Side-chain preferences of an antibody Fv against a cold-shock domain protein

A surface that mixes exposed nonpolar side chains with charged ones poses a chemical problem: a binder must cover the former without leaving the latter short of water or a partner. The target, a cold-shock domain (CSD)-containing protein from Gammaproteobacteria, presents such a site across its strands, loops and a short helical turn. All structures and binding effects described here come from computation rather than measurement.

Target sequence: MASGKVKWFNNAKGFGFLIADGKEMGDIFAHYSQIVGEGYKSLKANDRVLFDIIEGPKGPHACSIRSEANATQATGAQAHTQQDTVKA

Starting Fv: VH: QVQLVQSGAEVKKPGASVKVSCKASGYTPSVYFIHWVRQAPGQGLEWMGYIIMKGGITKYHQNFKDRVTMTRDTSISTAYMELSRLRSDDTAVYYCARWVGSEDGTTAKEYWGQGTTVTVSS VL: DIVMSQSPSSLSASVGDRVTITCKSSQSLYYSPLNINFLAWYQQKPGKSPKLLIYWADRLESGVPDRFSGSGSGTDFTLTISSLQPEDFATYYCQQLGFVWTFGQGTKLEIK

Predicted starting complex, target first:
């Protein structure tokens, strides 16, 4: 599980690119079909995201893309254990 | 042409560690994965994890995550897999492998190292 | 983890036979952004590294004879050898190749 942000996302075409935190690995392809969650599947620039990386034909592709806020929204009772999650 | 060349065979005692190297030569895209797969005698293929050479992002199979460390040295295009607290059932051939896509993304080719035999015995 | 199940575990056949090997995954391997399935087929002979035959379920690797073919989508996949040759006796593995890799248990193809 990697963490990062949306570089840009074209909602009309349904794809864009992510940047992983602290890694100079270049742009990671993101397609709307790989966004987990309810409602309209879209992203916008600078959204914080968690994702898995798969090997695509021309480079890395993101899958299981979700908001970092949702992944880290654990209750206050769990605050001290949240620092152990792979996020950023 | 792409080649993956692994370090030589190793004999270890239970409780030791082993570190296997995998040097990539030939055409390399700027971002590529090195996967590690092992095969015990008479058994099937078991994926251990990957490292993305640029940036060093790793993913380990849950069966190995507390004993395996994958690293790389990008200056010599070499990946490493270290397995600690060895047991006799870690005796296997260890492979590194990667996929390379064509320039237009329509085809793929995969490459495997020659394998490194690790024997764990008292 | 995705479980990959191959059938049969072993198979006896003669040169010239048509052979099929099936592979089922516990989850769909269809990747809609590229309209491909993340499934590969490998051949392995004793003492050798695995050799890629088929990638993305139905695409033949360069240099592999066209008697090999792959088919299927989603969770059910098939490798077919249309006319078995002496060099085809080996163990065959299916593999899902998304962000993690999972192999089937293998199918040993033996000469009858």
């Amino acid at each position: 599980m990697a963490s990062g942000k949306v570089k840009w996302f074209n909602n009309a075409k349904g794809f864009g690119f992510l940047i992983a935190d602290g890694k100079e690995m270049g742009d990671i392809f993101a397609h709307y079909s790989q966004i987990v969650g309810e409602g309209y599947k879209s992203l916008k620039a600078n959204d914080r995201v968690l994702f898995d990386i798969i090997e695509g034909p021309k480079g890395p592709h993101a899958c299981s893309i979700r908001s970092e806020a949702n992944a880290t929204q654990a209750t206050g009772a769990q605050a001290h254990t949240q620092q152990d999650t792979v996020k950023a | 042409q792409v080649q993956l060349v692994q370090s030589g065979a190793e004999v270890k005692k239970p409780g030791a560690s082993v570190k296997v190297s995998c040097k990539a030569s030939g055409y390399t895209p700027s971002v590529y994965f090195i996967h590690w797969v092992r095969q015990a005698p008479g058994q099937g293929l078991e994926w251990m994890g990957y490292i993305i050479m640029k940036g060093g992002i790793t993913k380990y199979h849950q069966n190995f995550k507390d004993r395996v460390t994958m690293t790389r040295d990008t200056s010599i295009s070499t990946a490493y897999m270290e397995l600690s607290r060895l047991r006799s059932d870690d005796t296997a051939v260890y492979y590194c492998a990667r996929w390379v896509g064509s320039e237009d993304g329509t085809t793929a080719k995969e490459y495997w190292g020659q394998g490194t035999t690790v024997t764990v015995s008292s | 983890d995705i479980v990959m199940s191959q059938s049969p575990s072993s198979l006896s056949a003669s040169v010239g036979d048509r052979v099929t090997i099936t592979c089922k995954s516990s989850q769909s391997l269809y990747y809609s952004p590229l309209n491909i399935n993340f499934l590969a087929w490998y051949q392995q002979k004793p003492g050798k590294s695995p050799k890629l035959l088929i990638y993305w379920a139905d695409r033949l690797e360069s240099g592999v004879p066209d008697r090999f073919s792959g088919s299927g989508s989603g969770t059910d996949f098939t490798l077919t050898i249309s006319s078995l040759q002496p060099e085809d006796f080996a163990t065959y593995y299916c593999q899902q190749l998304g962000f993690v890799w999972t192999f089937g248990q293998g199918t040993k193809l033996e000469i009858k």

Binder residues are marked HC (heavy chain) or LC (light chain), and unmarked residues belong to the target. Numbering is sequential along each chain.

The first candidate, HC V31S, replaces a CDR-H1 valine that rests against Met25 and Pro60. When introduced into the starting Fv, it has no appreciable effect on predicted binding. Serine holds no lasting contact, which suggests that the valine contributes little. The starting design remains the current lead.

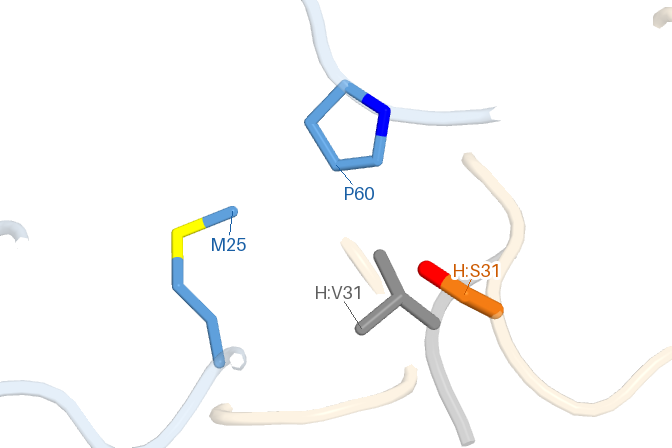
HC V31S beside Met25 and Pro60, with the old side chain gray, the new one orange and target residues blue. Each close-up shows one of several predicted models, with close polar atoms joined by dashes; a bond that most other predictions lack is treated as absent in the text.

LC F99A removes a CDR-L3 ring that touches Asp52, Ile54 and Cys63. Against the current lead, this candidate is computed to be far better, and it takes over. Alanine touches only Asp52, but HC Lys59 gains a salt bridge to that residue and HC Ile57 reaches Ile53. The rigid ring may have kept the heavy chain from settling against this strand.

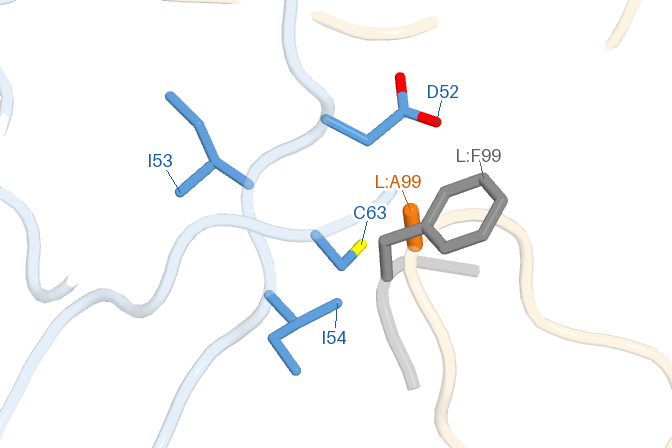
LC F99A with Asp52, Ile53, Ile54 and Cys63.

HC F33L exchanges the CDR-H1 phenylalanine lying across Ile53, Ile54 and Glu55 for leucine. The variant's predicted affinity appears lower than the current lead's. Leucine retains only Glu55, so a branched side chain probably cannot cover the strand as a flat ring does.

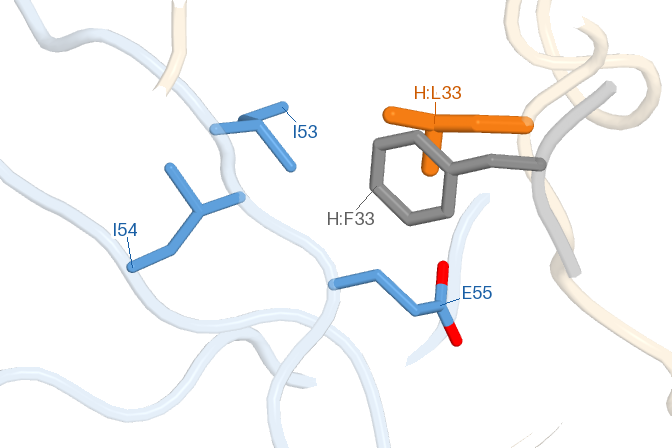
HC F33L with Ile53, Ile54 and Glu55.

HC G55E alters a CDR-H2 glycine that just grazes Lys23. In this binder, the mutation is predicted to impair binding severely. Glutamate meets Met25, while HC Ile52 and HC Lys54 lose that methionine and HC Ile57 loses Ile53. Added bulk and charge seem to disturb the packing of the loop.

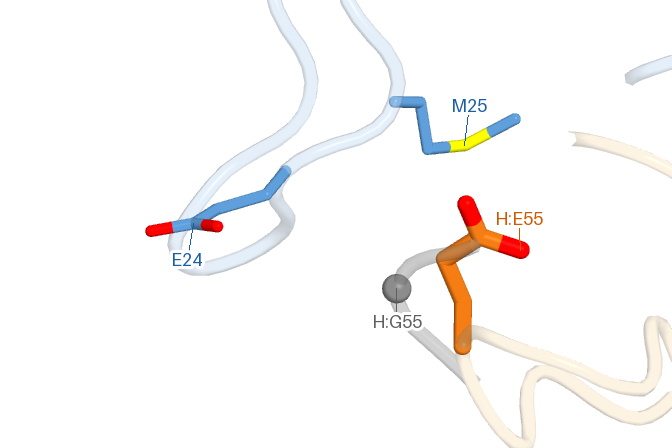
HC G55E with Glu24 and Met25.

LC S32M replaces a CDR-L1 serine that hydrogen-bonds to Ser33. The candidate is modelled as better than the current lead, and the mutation is carried forward. Methionine lies against Tyr32 and Ser33 in the helical turn, where broader packing apparently outweighs the lost hydrogen bond.

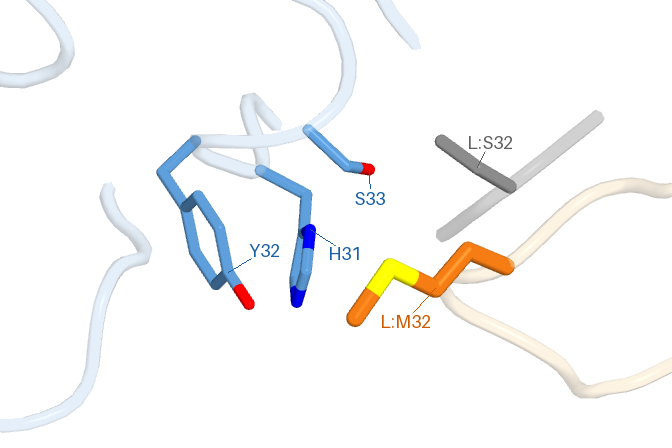
LC S32M with His31, Tyr32 and Ser33.

LC M32F puts a ring in place of that methionine, which touches Tyr32 and Ser33. Predicted affinity seems about the same, so methionine stays. Phenylalanine contacts His31 and Ser33, suggesting that either large nonpolar side chain can cover this patch.

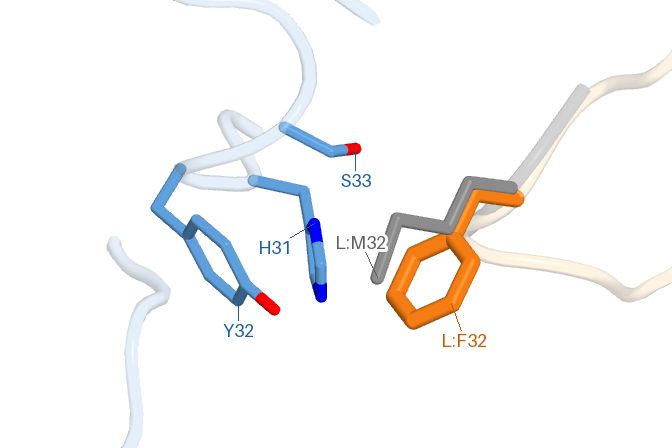
LC M32F with His31, Tyr32 and Ser33, the old binder overlaid on the new pose.

LC G98E adds an acid where a CDR-L3 glycine lightly brushes Ile54. Once introduced, it is expected to weaken binding greatly. Glutamate makes the same marginal contact, so the contacts do not explain the loss. A charge near nonpolar Ile54, or strain in the loop, could be responsible.

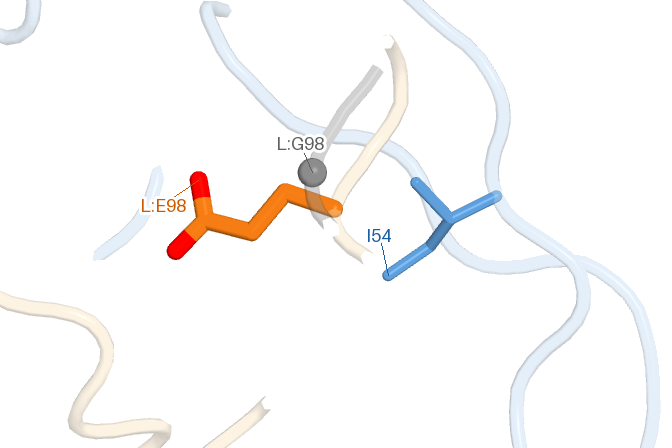
LC G98E with Ile54, the old binder overlaid on the new pose.

LC Y31W enlarges a CDR-L1 tyrosine that sits against Gln34, Ile54 and His61 and hydrogen-bonds to the histidine. Relative to the current lead, the computed result is worse. Tryptophan keeps those neighbours and adds Cys63, and LC Ile36 reaches Pro57, but the hydrogen bond disappears. The hydroxyl is probably worth more than the extra surface.

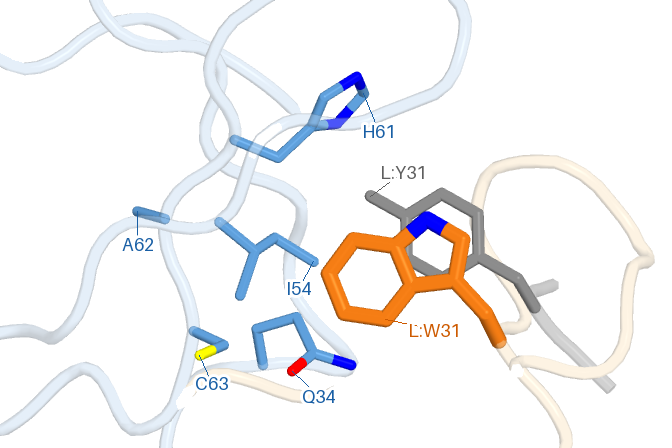
LC Y31W with Gln34, Ile54, His61, Ala62 and Cys63.

HC F33N substitutes a small amide for the ring spanning Ile53, Ile54 and Glu55. This variant's modelled affinity is far below the current lead's. Asparagine hydrogen-bonds to the Ile53 backbone, and CDR-H2 picks up Met1 and Ala2, but HC Ile57 leaves Ile53, HC Val31 leaves Pro60 and LC Tyr31 leaves Ile54. New polar contacts seem a poor exchange for nonpolar cover of the strand.

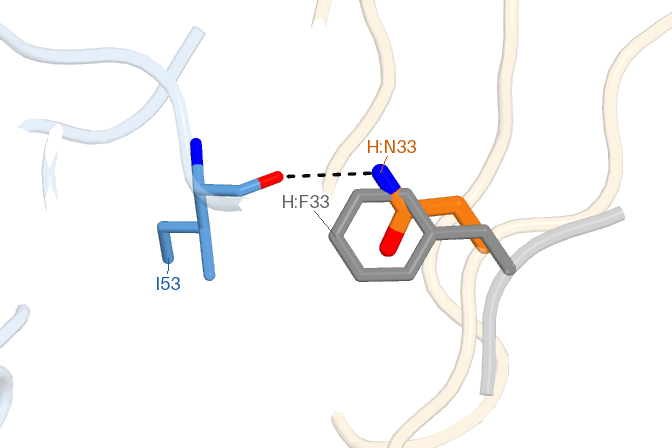
HC F33N with Ile53, the old binder overlaid on the new pose.

HC K54F changes a CDR-H2 lysine that lies along Glu24 and Met25. Placed in the current lead, it is predicted to impair binding. Phenylalanine scarcely reaches Glu24 and loses Met25, while HC Val31 loses Pro60. A flexible, positive side chain likely suits this acidic stretch of loop better.

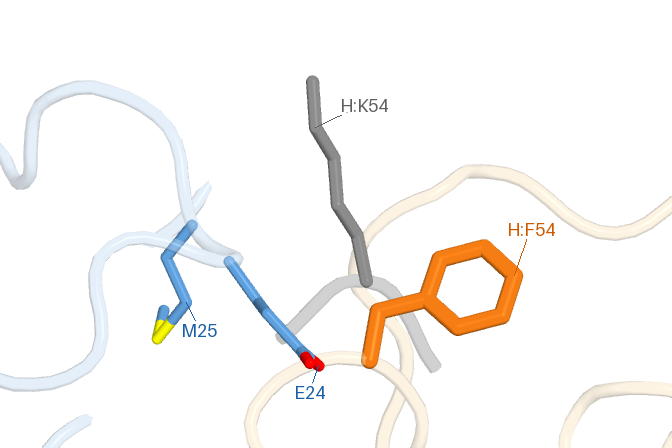
HC K54F with Glu24 and Met25.

HC G105K lengthens a CDR-H3 glycine in faint contact with Pro57 and Lys58. Candidate and current lead are computed to be roughly equivalent, and glycine is retained. Lysine finds no stable partner and may simply point into solvent.

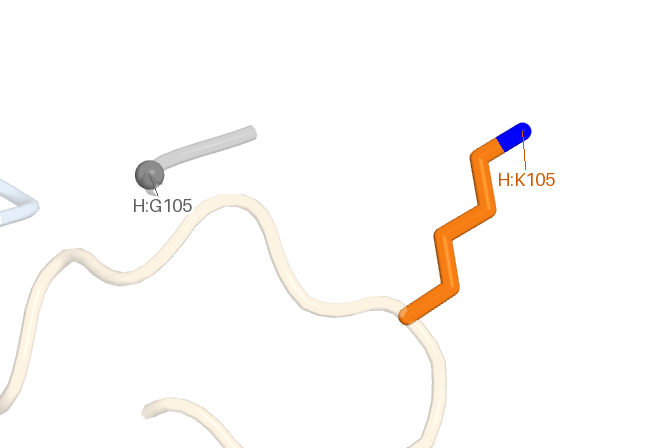
HC G105K, the old binder overlaid on the new pose, with no target residue near enough to draw.

LC A99K offers a positive charge where alanine touches Asp52. Predicted affinity appears essentially unchanged, so alanine stays. Lysine forms a salt bridge with Asp52 and reaches Cys63, and hydrogen bonds appear from HC His35 to Glu55 and between the HC Gly101 and Pro57 backbones. However, HC Phe33 loses Ile54, and both HC Tyr50 and HC Ile57 lose Ile53. The gains and losses plausibly cancel.

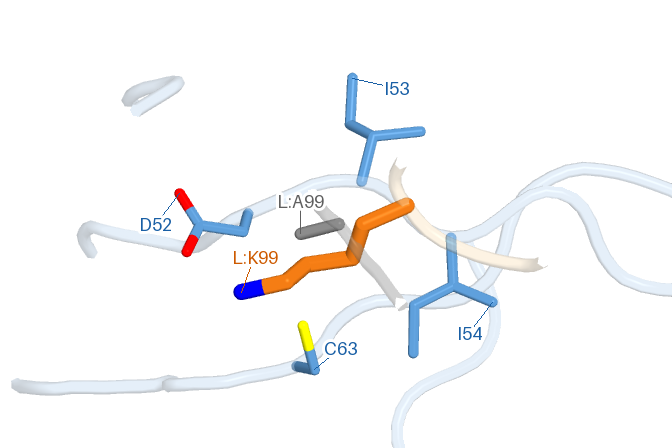
LC A99K with Asp52, Ile53, Ile54 and Cys63.

HC G101Y places a ring at a CDR-H3 glycine that only skims Pro57. When introduced, it improves predicted binding, and the candidate becomes the current lead. Tyrosine lies along Glu55, Gly56 and Pro57, where the glycine backbone and proline ring probably offer a good seat for an aromatic face.

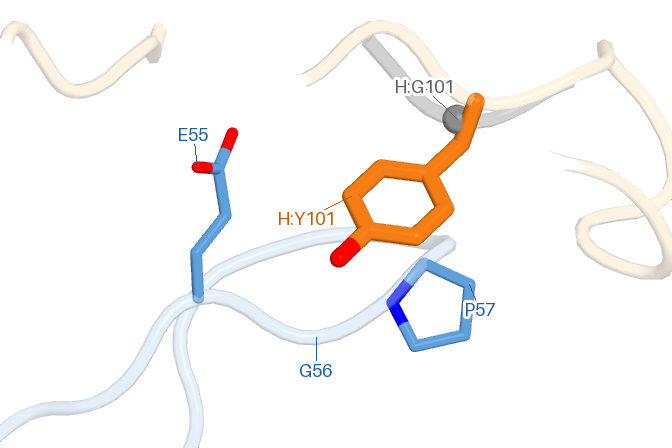
HC G101Y with Glu55, Gly56 and Pro57.

HC I57L moves the branch point of a CDR-H2 isoleucine touching Met25 and Ile53. The computed result is about level with the current lead, which keeps isoleucine. Leucine holds Ile53 and trades Met25 for Lys23, apparently an even exchange.

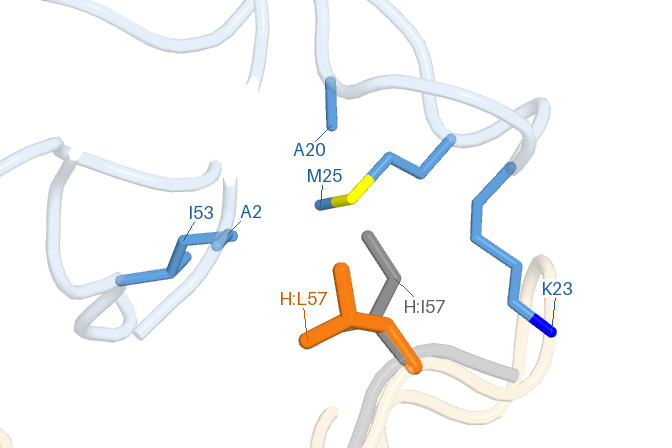
HC I57L with Ala2, Ala20, Lys23, Met25 and Ile53.

HC G105F adds a ring to the glycine at the fringe of Pro57 and Lys58. The variant's expected affinity is lower than the current lead's. Phenylalanine settles on Gly56 and Pro57, but HC Tyr101 loses Pro57, HC Val31 loses Pro60 and LC Leu34 loses His61. Unlike lysine here, the ring engages the target's loop and may compete with HC Tyr101 for it.

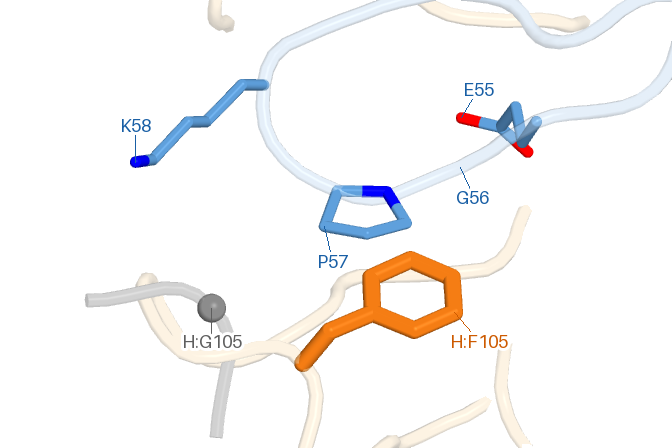
HC G105F with Glu55, Gly56, Pro57 and Lys58.

HC D104S removes a CDR-H3 acid in slight contact with Lys58. In this binder it has little or no predicted effect, and aspartate is kept. Serine is equally peripheral, suggesting that the opposite charges were not usefully paired.

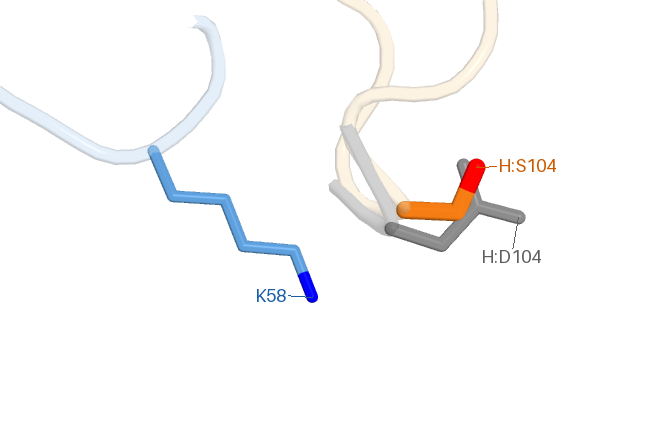
HC D104S with Lys58.

The best design overall carries LC F99A, LC S32M and HC G101Y. It is predicted to bind far better than the starting Fv, and its interface is modelled with confidence.

Final Fv: VH: QVQLVQSGAEVKKPGASVKVSCKASGYTPSVYFIHWVRQAPGQGLEWMGYIIMKGGITKYHQNFKDRVTMTRDTSISTAYMELSRLRSDDTAVYYCARWVYSEDGTTAKEYWGQGTTVTVSS VL: DIVMSQSPSSLSASVGDRVTITCKSSQSLYYMPLNINFLAWYQQKPGKSPKLLIYWADRLESGVPDRFSGSGSGTDFTLTISSLQPEDFATYYCQQLGAVWTFGQGTKLEIK

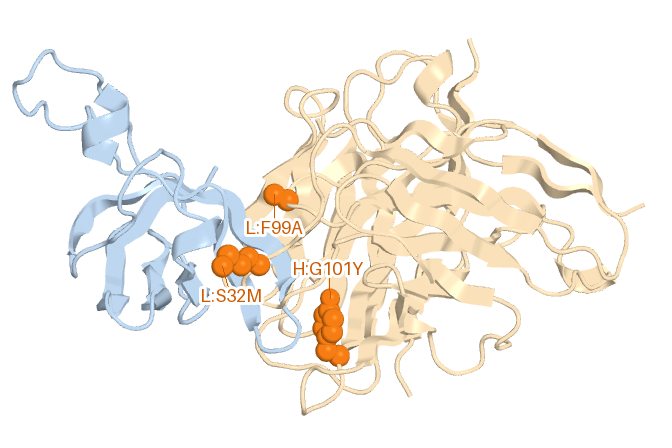
The final complex, with the target pale blue, the binder pale orange and side chains that differ from the start as orange spheres.

The predictions favor a binder built around the strand from Asp52 to Glu55. They prefer an aromatic ring at HC 33 across it, and tyrosine at LC 31 to cover Ile54 and hydrogen-bond to His61. HC Tyr50 bonds to the Ile53 backbone and HC Lys59 pairs with Asp52, although neither binder residue is varied here. At LC 99, small alanine or flexible lysine serves, whereas phenylalanine is best avoided.

Around this core, the predictions favor methionine or phenylalanine at LC 32 by the helical turn, tyrosine at HC 101 against Gly56 and Pro57, lysine at HC 54 beside Glu24, and isoleucine or leucine at HC 57. HC 31 and HC 104 tolerate serine, and HC 105 tolerates lysine. The predictions argue against phenylalanine at HC 54 or HC 105, and strongly against glutamate in place of HC Gly55 or LC Gly98. Added bulk appears to pay where it reaches free target surface while preserving the contacts of its neighbours.